Editing a nanobody against a plant ubiquitin-like domain

The target, a ubiquitin-like domain-containing protein from land plants (Embryophyta): MAMYIRVKRDKATYFIQCDPTEKVLEIKQKLHVLIDKPVNDQRLFLMPNGEVLDDSKSLADQKVENDAVVALTLRKG

The starting nanobody: QVQLQESGGGLVQAGGSLRLSCAVSGSIPSPALMGWYRQAPGKQREFVASITRGGDTLYRDSVKGRFTISRDNAKNTVYLQMNSLKPEDTAVYYCNAVFLKRGGEITLLQYWGQGTQVTVSS

Predicted complex (target, then binder):
């Protein structure tokens, strides 16, 4: 079933079409092509509470729902 | 209109090999990300492999070392070389393509193929 999430970095918002059964690692691979940062440099947080999303678990397993807001930060290189 | 067409599926004995292909047609630029998913009867569709336009790959752990994803950007085609096939690889394999839509806000859109059956007999 198709869904989307809003990934926010600074003032930018990216709308990512995805499926609830996708793992967070797959979402990071989509973001990789958008922001040119490899998956290992990315951290994703489910807003508003700021829980860190685990790469190995699906969006559904971590209660990420359609139209969710996910904050993106980068590891300092 | 974007269409994805898979080919190369079939019946093979365990230990054998198959090569899947998926061509993207339509009047659009090269996909930012292409990949393969699979769905066995009674199971959810699961990720197999993906490759960026720049060649960066990601694999499901259970297929690492056996499957290789590659792409030909000039032909907008992605390939999945499947070696050392096991009965648990039996599934319908779906091609996936991800495109970047620019406008007011940036959107990543994804499109799916119709699927190709892979059956691995013991």

The site combined a target strand, from Thr13 to Gln17, with a helix bearing Glu26, Gln29, Lys30, His32, Val33 and Leu34. The nanobody's CDR3 loop paired with the strand, while CDR1, CDR2 and part of the framework faced the helix. Residues are numbered sequentially along each chain, without an antibody numbering scheme.

All structures and binding effects described here were predicted by computer, not measured in a laboratory. Every edit was made to the nanobody, and each candidate was compared with the working design, the best one up to that point.

The first candidate changed isoleucine 106 to leucine and leucine 109 to tryptophan in CDR3. Ile106 lay against the target's Tyr14 and Leu34 and paired its backbone with Phe15, while Leu109 only grazed target Gln17. Predicted affinity fell. Leu106 kept the same partners and Trp109 rested on Gln17, so the contacts offered little explanation.

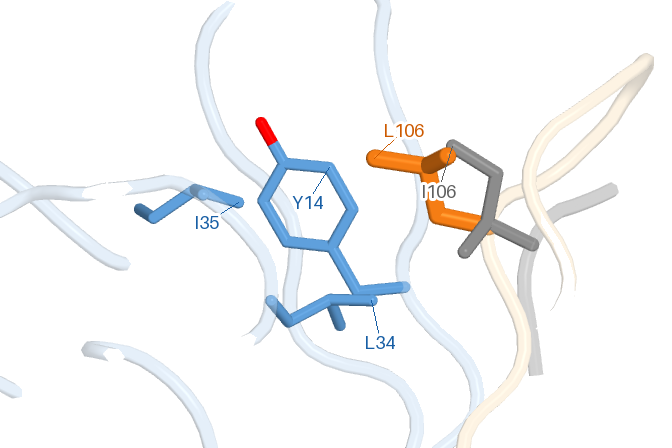
Isoleucine 106 to leucine beside target Tyr14, Leu34 and Ile35, with the old side chain gray, the new one orange and target residues blue. Here and below, any dashes link polar atoms that lie close in one sampled model; only those that persist from model to model count as bonds in the text.

Next came leucine 33 to glycine in CDR1 and leucine 58 to phenylalanine in CDR2. Leu33 covered the target's Gln29, Lys30 and Val33, and Leu58 met its Leu25 and Gln29. The candidate was predicted to bind far worse, and no reliable complex emerged. Glycine may have left a hollow against the helix, though either edit could have been responsible.

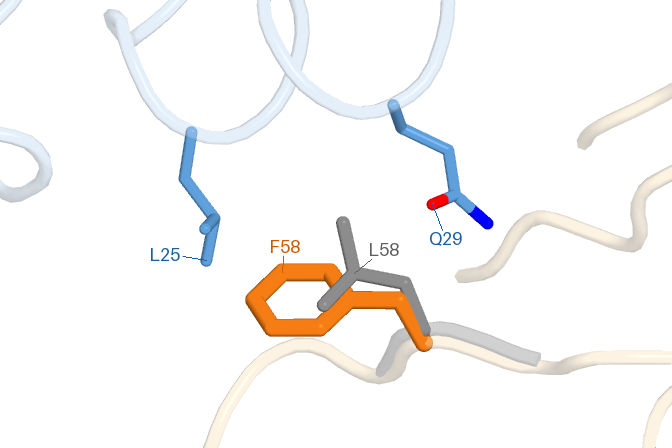
Leucine 58 to phenylalanine, overlaid on the earlier design's pose, with target Leu25 and Gln29.

Another candidate paired serine 50 to alanine with leucine 108 to lysine. Ser50, in CDR2, lightly brushed target Gln29. Leu108, in CDR3, formed backbone hydrogen bonds with the target's Phe15 and Gln17 and nestled against its Ile16 and Lys30. Predicted affinity fell sharply, and the binding mode became uncertain. A positive charge beside that isoleucine and lysine would plausibly be costly, although the lost serine hydroxyl may also have mattered.

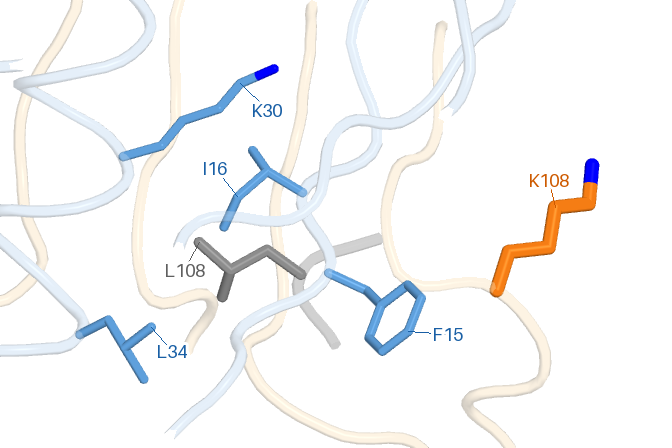
Leucine 108 to lysine, overlaid on the earlier design's pose, with target Phe15, Ile16, Lys30 and Leu34.

Leucine 58 to phenylalanine was then tried alone, again replacing the side chain next to target Leu25 and Gln29. This was a better predicted binder and became the working design. Phe58 lay on the target's Gln29 and His32, whose flat side-chain groups probably suited an aromatic ring. Nearby contacts shifted too, with framework Phe47 reaching target Gln29. The result pointed to Gly33 as the likely problem in the earlier pairing.

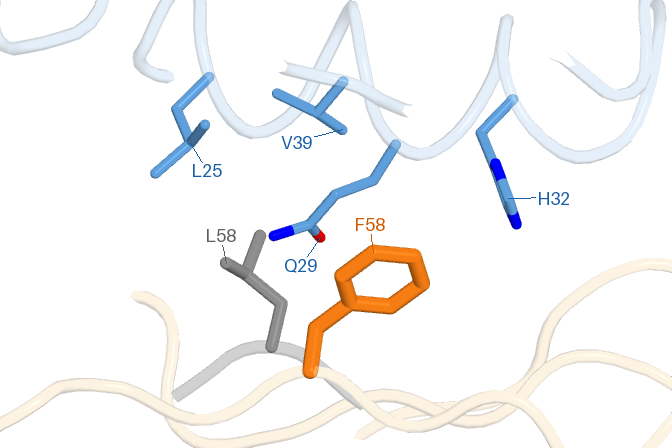
Leucine 58 to phenylalanine with target Leu25, Gln29, His32 and Val39.

Two CDR3 edits followed, glutamate 105 to glutamine and leucine 109 to asparagine. In the working design, Glu105 skimmed the target's Thr13 and Phe15, and Leu109 leaned on its Gln17. Predicted affinity rose, and both edits were kept. Gln105 settled against target Phe15, and Asn109 hydrogen-bonded to target Tyr4. Removing a charge beside an aromatic ring and supplying a partner for the tyrosine hydroxyl could each have helped.

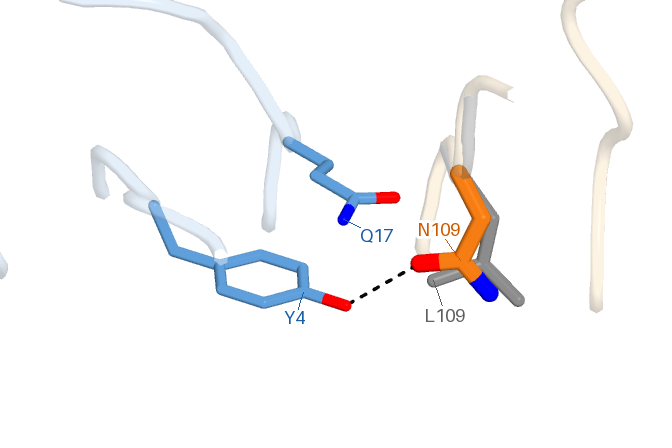
Leucine 109 to asparagine with target Tyr4 and Gln17.

Leucine 100 to phenylalanine enlarged a CDR3 residue that touched target Leu34. The candidate was predicted to bind worse. The ring met the same leucine and found no new partner, so its bulk apparently added nothing useful, but the contacts did not explain the decline.

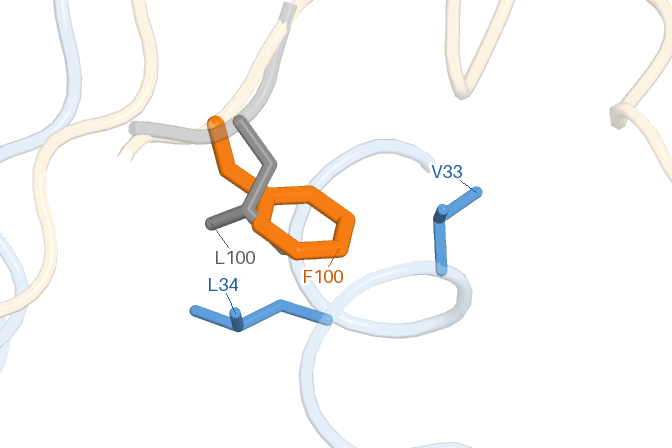
Leucine 100 to phenylalanine with target Val33 and Leu34.

The next candidate combined alanine 32 to valine in CDR1 with threonine 107 to isoleucine in CDR3. Ala32 scarcely reached target Val33, while Thr107 contacted the target's Tyr4 and Phe15. Predicted affinity rose, making this the working design. Val32 now sat against target Val33, and Ile107 stayed on Phe15 while giving up Tyr4. Both edits put more hydrocarbon against nonpolar surface, a likely benefit that could not be divided between them.

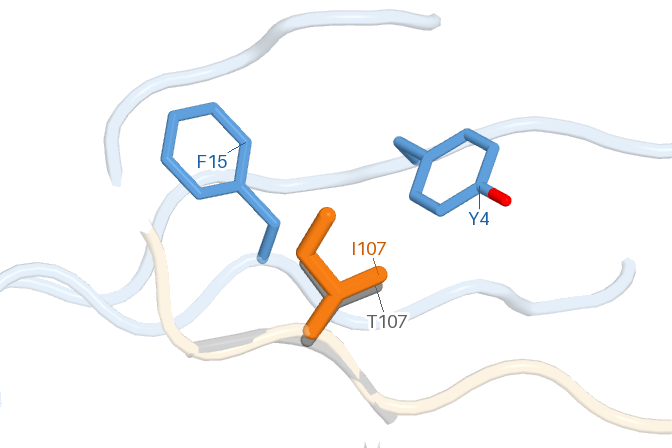
Threonine 107 to isoleucine with target Tyr4 and Phe15.

In CDR2, serine 50 to valine was combined with aspartate 56 to asparagine. By now Ser50 hydrogen-bonded to target Gln29, and Asp56 to target His32. The result was a much poorer predicted binder. Both bonds disappeared, leaving only glancing contacts. Valine has no hydroxyl to offer, and neutral asparagine may have been a weaker partner for histidine than aspartate was.

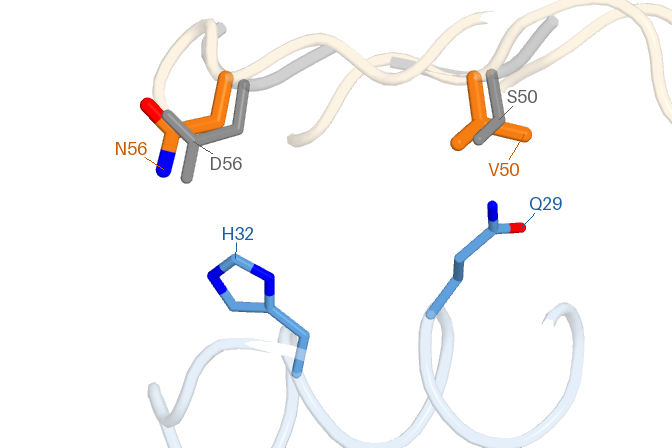
Serine 50 to valine and aspartate 56 to asparagine with target Gln29 and His32.

Leucine 33 to tyrosine came with aspartate 56 to glutamate. Leu33 rested on the target's Lys30 and Val33, and Asp56 bonded to its His32. Predicted affinity fell. Yet Tyr33 kept the leucine's partners and added a hydrogen bond to target Gln29, while Glu56 still bonded to His32. The larger side chains may have carried a cost in strain or lost flexibility that the contacts did not reveal.

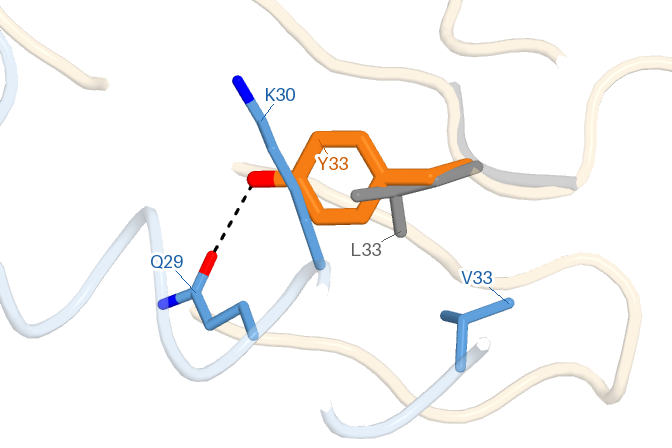
Leucine 33 to tyrosine with target Gln29, Lys30 and Val33.

Valine 32 to leucine and threonine 52 to valine altered CDR1 and CDR2 residues that both touched target Val33. This candidate was predicted to bind worse. Both replacements still met that valine, leaving the cause unclear. Making this patch more hydrophobic was evidently not enough.

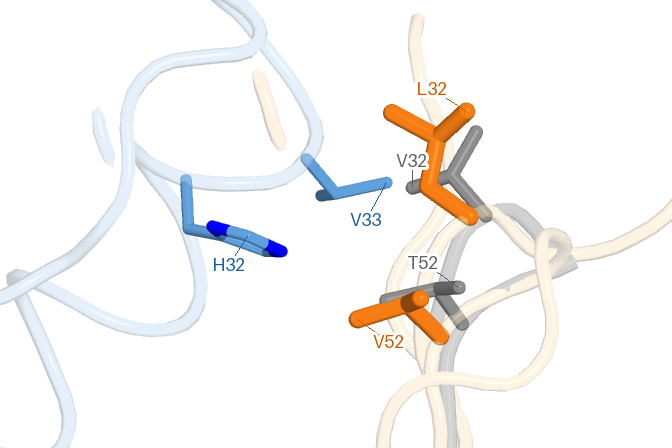
Threonine 52 to valine and valine 32 to leucine with target His32 and Val33.

Leucine 33 to proline was tested by itself, at the position facing target Lys30 and Val33. Predicted affinity fell steeply, with no dependable pose for the complex. Proline reaches less far than leucine and restricts the backbone, so it may have both uncovered the helix and distorted CDR1.

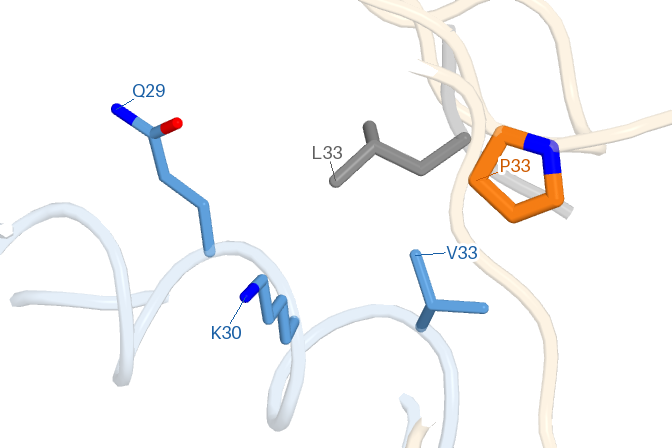
Leucine 33 to proline, overlaid on the earlier design's pose, with target Gln29, Lys30 and Val33.

A further candidate carried serine 50 to asparagine and leucine 108 to phenylalanine. Ser50 bonded to target Gln29, while Leu108 paired with the strand and fitted among the target's Ile16, Lys30 and Leu34. It was a far poorer predicted binder. Both replacements kept those contacts, although nanobody Phe47 lost touch with target Gln29. Crowding by either larger residue was a possible cause.

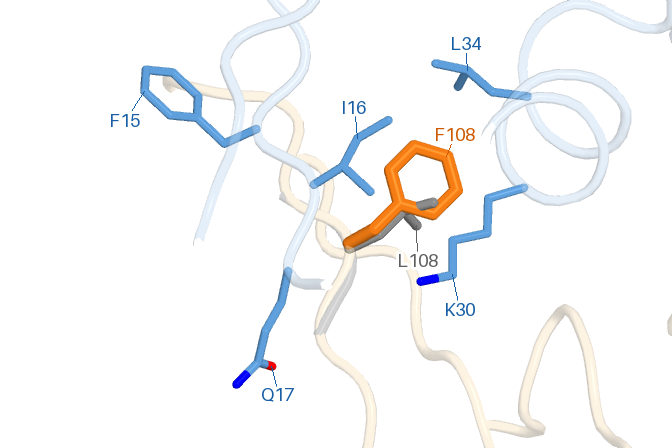
Leucine 108 to phenylalanine with target Phe15, Ile16, Gln17, Lys30 and Leu34.

Phenylalanine 58 to leucine was paired with leucine 108 to methionine. Phe58 covered target Gln29 and His32, and Leu108 lay between the target's strand and helix. Predicted affinity fell. Leu58 traded His32 for target Leu25, while Met108 kept the leucine's contacts and also reached target Val33. Undoing the earlier aromatic gain could have accounted for the drop, so methionine's own effect remained unknown.

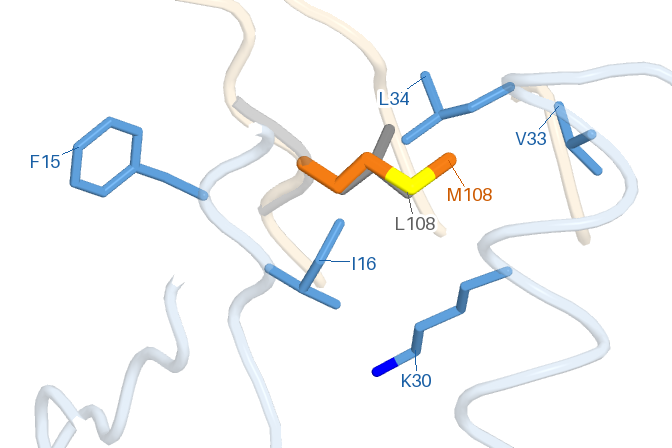
Leucine 108 to methionine with target Phe15, Ile16, Lys30, Val33 and Leu34.

Glutamine 105 to serine shortened a CDR3 side chain lying on target Phe15. Predicted affinity was essentially unchanged, and the working design kept glutamine. Serine also touched Phe15, suggesting that this position did not depend on glutamine's length or amide.

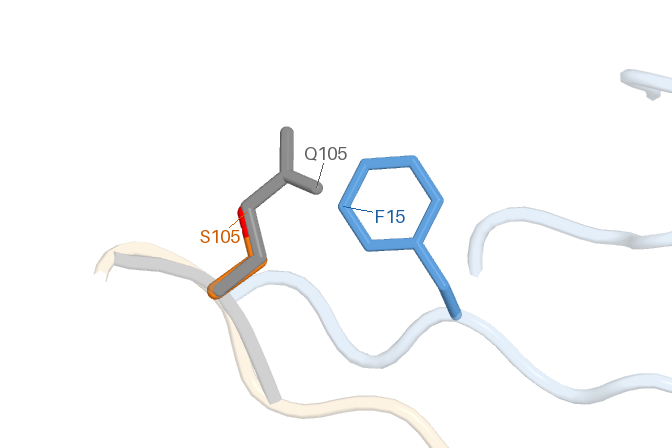
Glutamine 105 to serine with target Phe15.

Then came phenylalanine 58 to isoleucine with glutamine 105 to methionine, replacing the residues on target Gln29 and His32 and on target Phe15, respectively. The candidate was predicted to bind worse. Met105 stayed on Phe15, but Ile58 hardly reached either partner, and the nanobody's Ser50 and Asp56 lost their hydrogen bonds to the helix. The ring at 58 may therefore have supported the surrounding polar contacts as well.

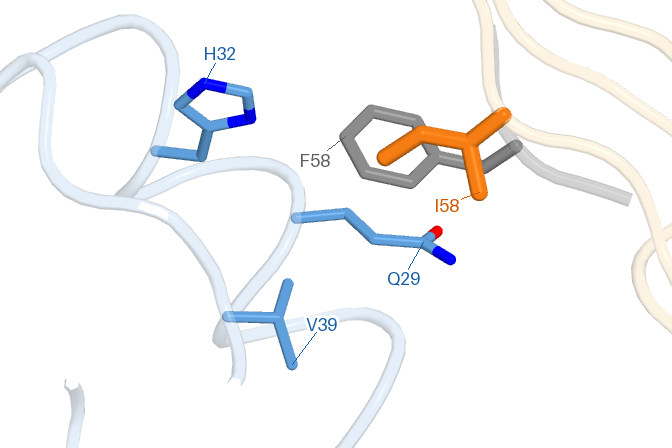
Phenylalanine 58 to isoleucine with target Gln29, His32 and Val39.

Leucine 108 to valine, made alone, trimmed the side chain among target Ile16, Lys30 and Leu34. This gave a poorer predicted binder. Val108 preserved the backbone pairing and met Ile16 and Leu34, but no longer reached Lys30. Although nanobody Val98 picked up that lysine, the shorter side chain probably filled the space less well.

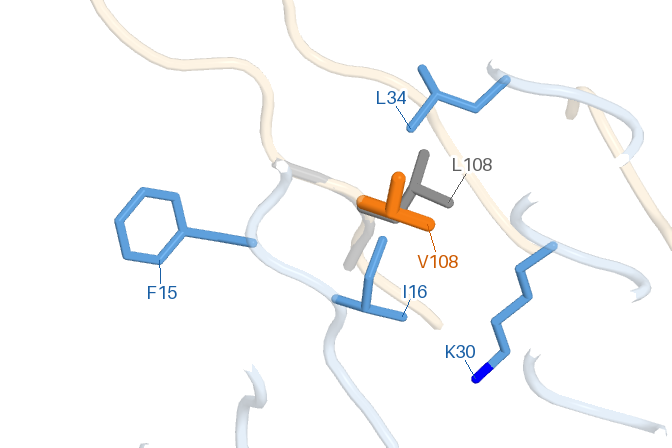
Leucine 108 to valine with target Phe15, Ile16, Lys30 and Leu34.

Serine 50 to glutamine and phenylalanine 58 to leucine changed two residues contacting target Gln29, the second of which also touched His32. Predicted affinity fell a long way. Gln50 still bonded to Gln29, but Leu58 did not reach His32, and the nanobody's Leu33, Phe47 and Asp56 each lost contact with a helix residue. A longer side chain at 50 may have pushed the surfaces apart, compounding the loss of the ring.

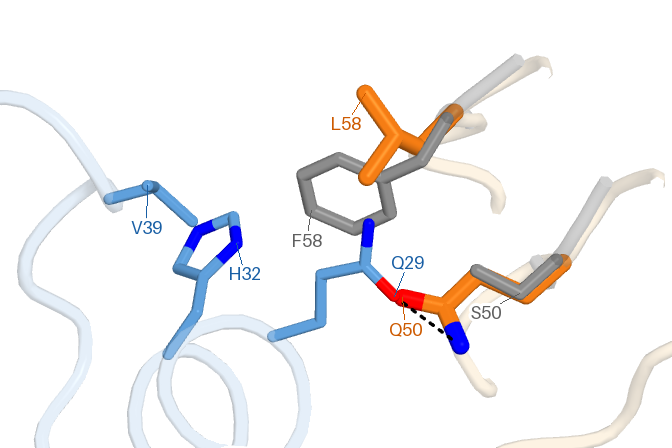
Phenylalanine 58 to leucine and serine 50 to glutamine with target Gln29, His32 and Val39.

Threonine 52 to leucine was combined with glutamine 110 to tyrosine. Thr52 touched target Val33, while Gln110, in CDR3, hydrogen-bonded to the target's Glu22 and Lys30 and, through backbone, to Gln17. The candidate was predicted to bind much worse and could not be placed on the target with confidence. Tyrosine probably could not reproduce the compact amide's bridge between an acid and a base, though Leu52 may have contributed.

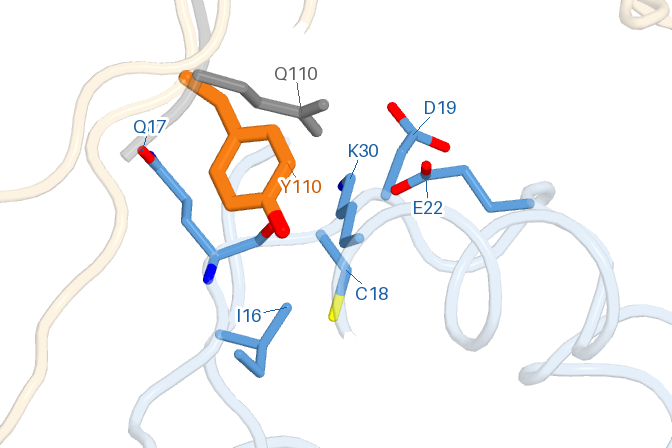
Glutamine 110 to tyrosine, overlaid on the earlier design's pose, with target Ile16, Gln17, Cys18, Asp19, Glu22 and Lys30.

Valine 32 to isoleucine was tried with leucine 108 to serine. Val32 sat on target Val33, and Leu108 on target Ile16, Lys30 and Leu34. Predicted affinity fell substantially. Ile32 additionally reached Leu34, but Ser108 retained only the backbone bonds, and nanobody Leu33 slipped off target Val33. Emptying the nonpolar space at 108 was the likelier cause, in line with the milder loss from valine.

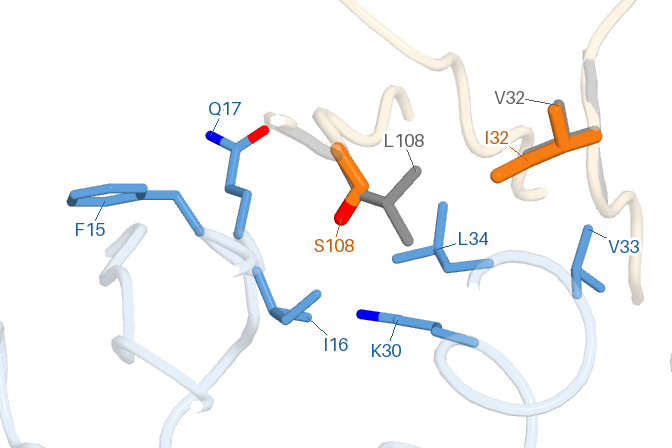
Leucine 108 to serine and valine 32 to isoleucine with target Phe15, Ile16, Gln17, Lys30, Val33 and Leu34.

The best design overall carried alanine 32 to valine, leucine 58 to phenylalanine, glutamate 105 to glutamine, threonine 107 to isoleucine and leucine 109 to asparagine. It was predicted to bind far better than the starting nanobody, with a confidently modelled interface.

Its sequence: QVQLQESGGGLVQAGGSLRLSCAVSGSIPSPVLMGWYRQAPGKQREFVASITRGGDTFYRDSVKGRFTISRDNAKNTVYLQMNSLKPEDTAVYYCNAVFLKRGGQIILNQYWGQGTQVTVSS

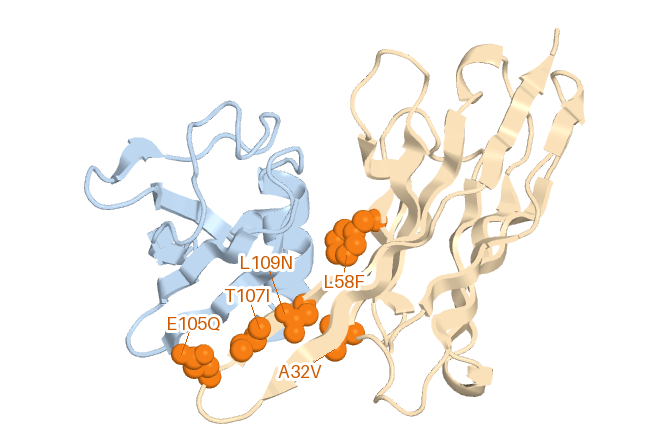
The final complex, with the target pale blue, the nanobody pale orange and side chains that differ from the start as orange spheres.

Along the target's strand, the predictions favored a CDR3 that paired its backbone with Phe15 and Gln17 and placed a leucine at 108, against target Ile16, Lys30 and Leu34. Around that anchor, the preferred binder had isoleucines at 106 and 107, a neutral polar residue at 105, Asn109 for target Tyr4, and Gln110 bridging target Glu22 and Lys30.

On the helix, the predictions favored moderately sized side chains, the binder's Val32, Leu33 and Thr52, around target Val33. They also favored an aromatic ring at 58 over target Gln29 and His32, with Ser50 and Asp56 supplying hydrogen bonds to those residues.

The clearest things to avoid were proline at 33, phenylalanine at 100, and shrinking the side chain at 58 or 108. Every candidate that replaced Ser50 also had far lower predicted affinity, though each carried a second edit. Overall, the predictions favored a close match of size and polarity, and extra bulk or an added contact did not reliably help.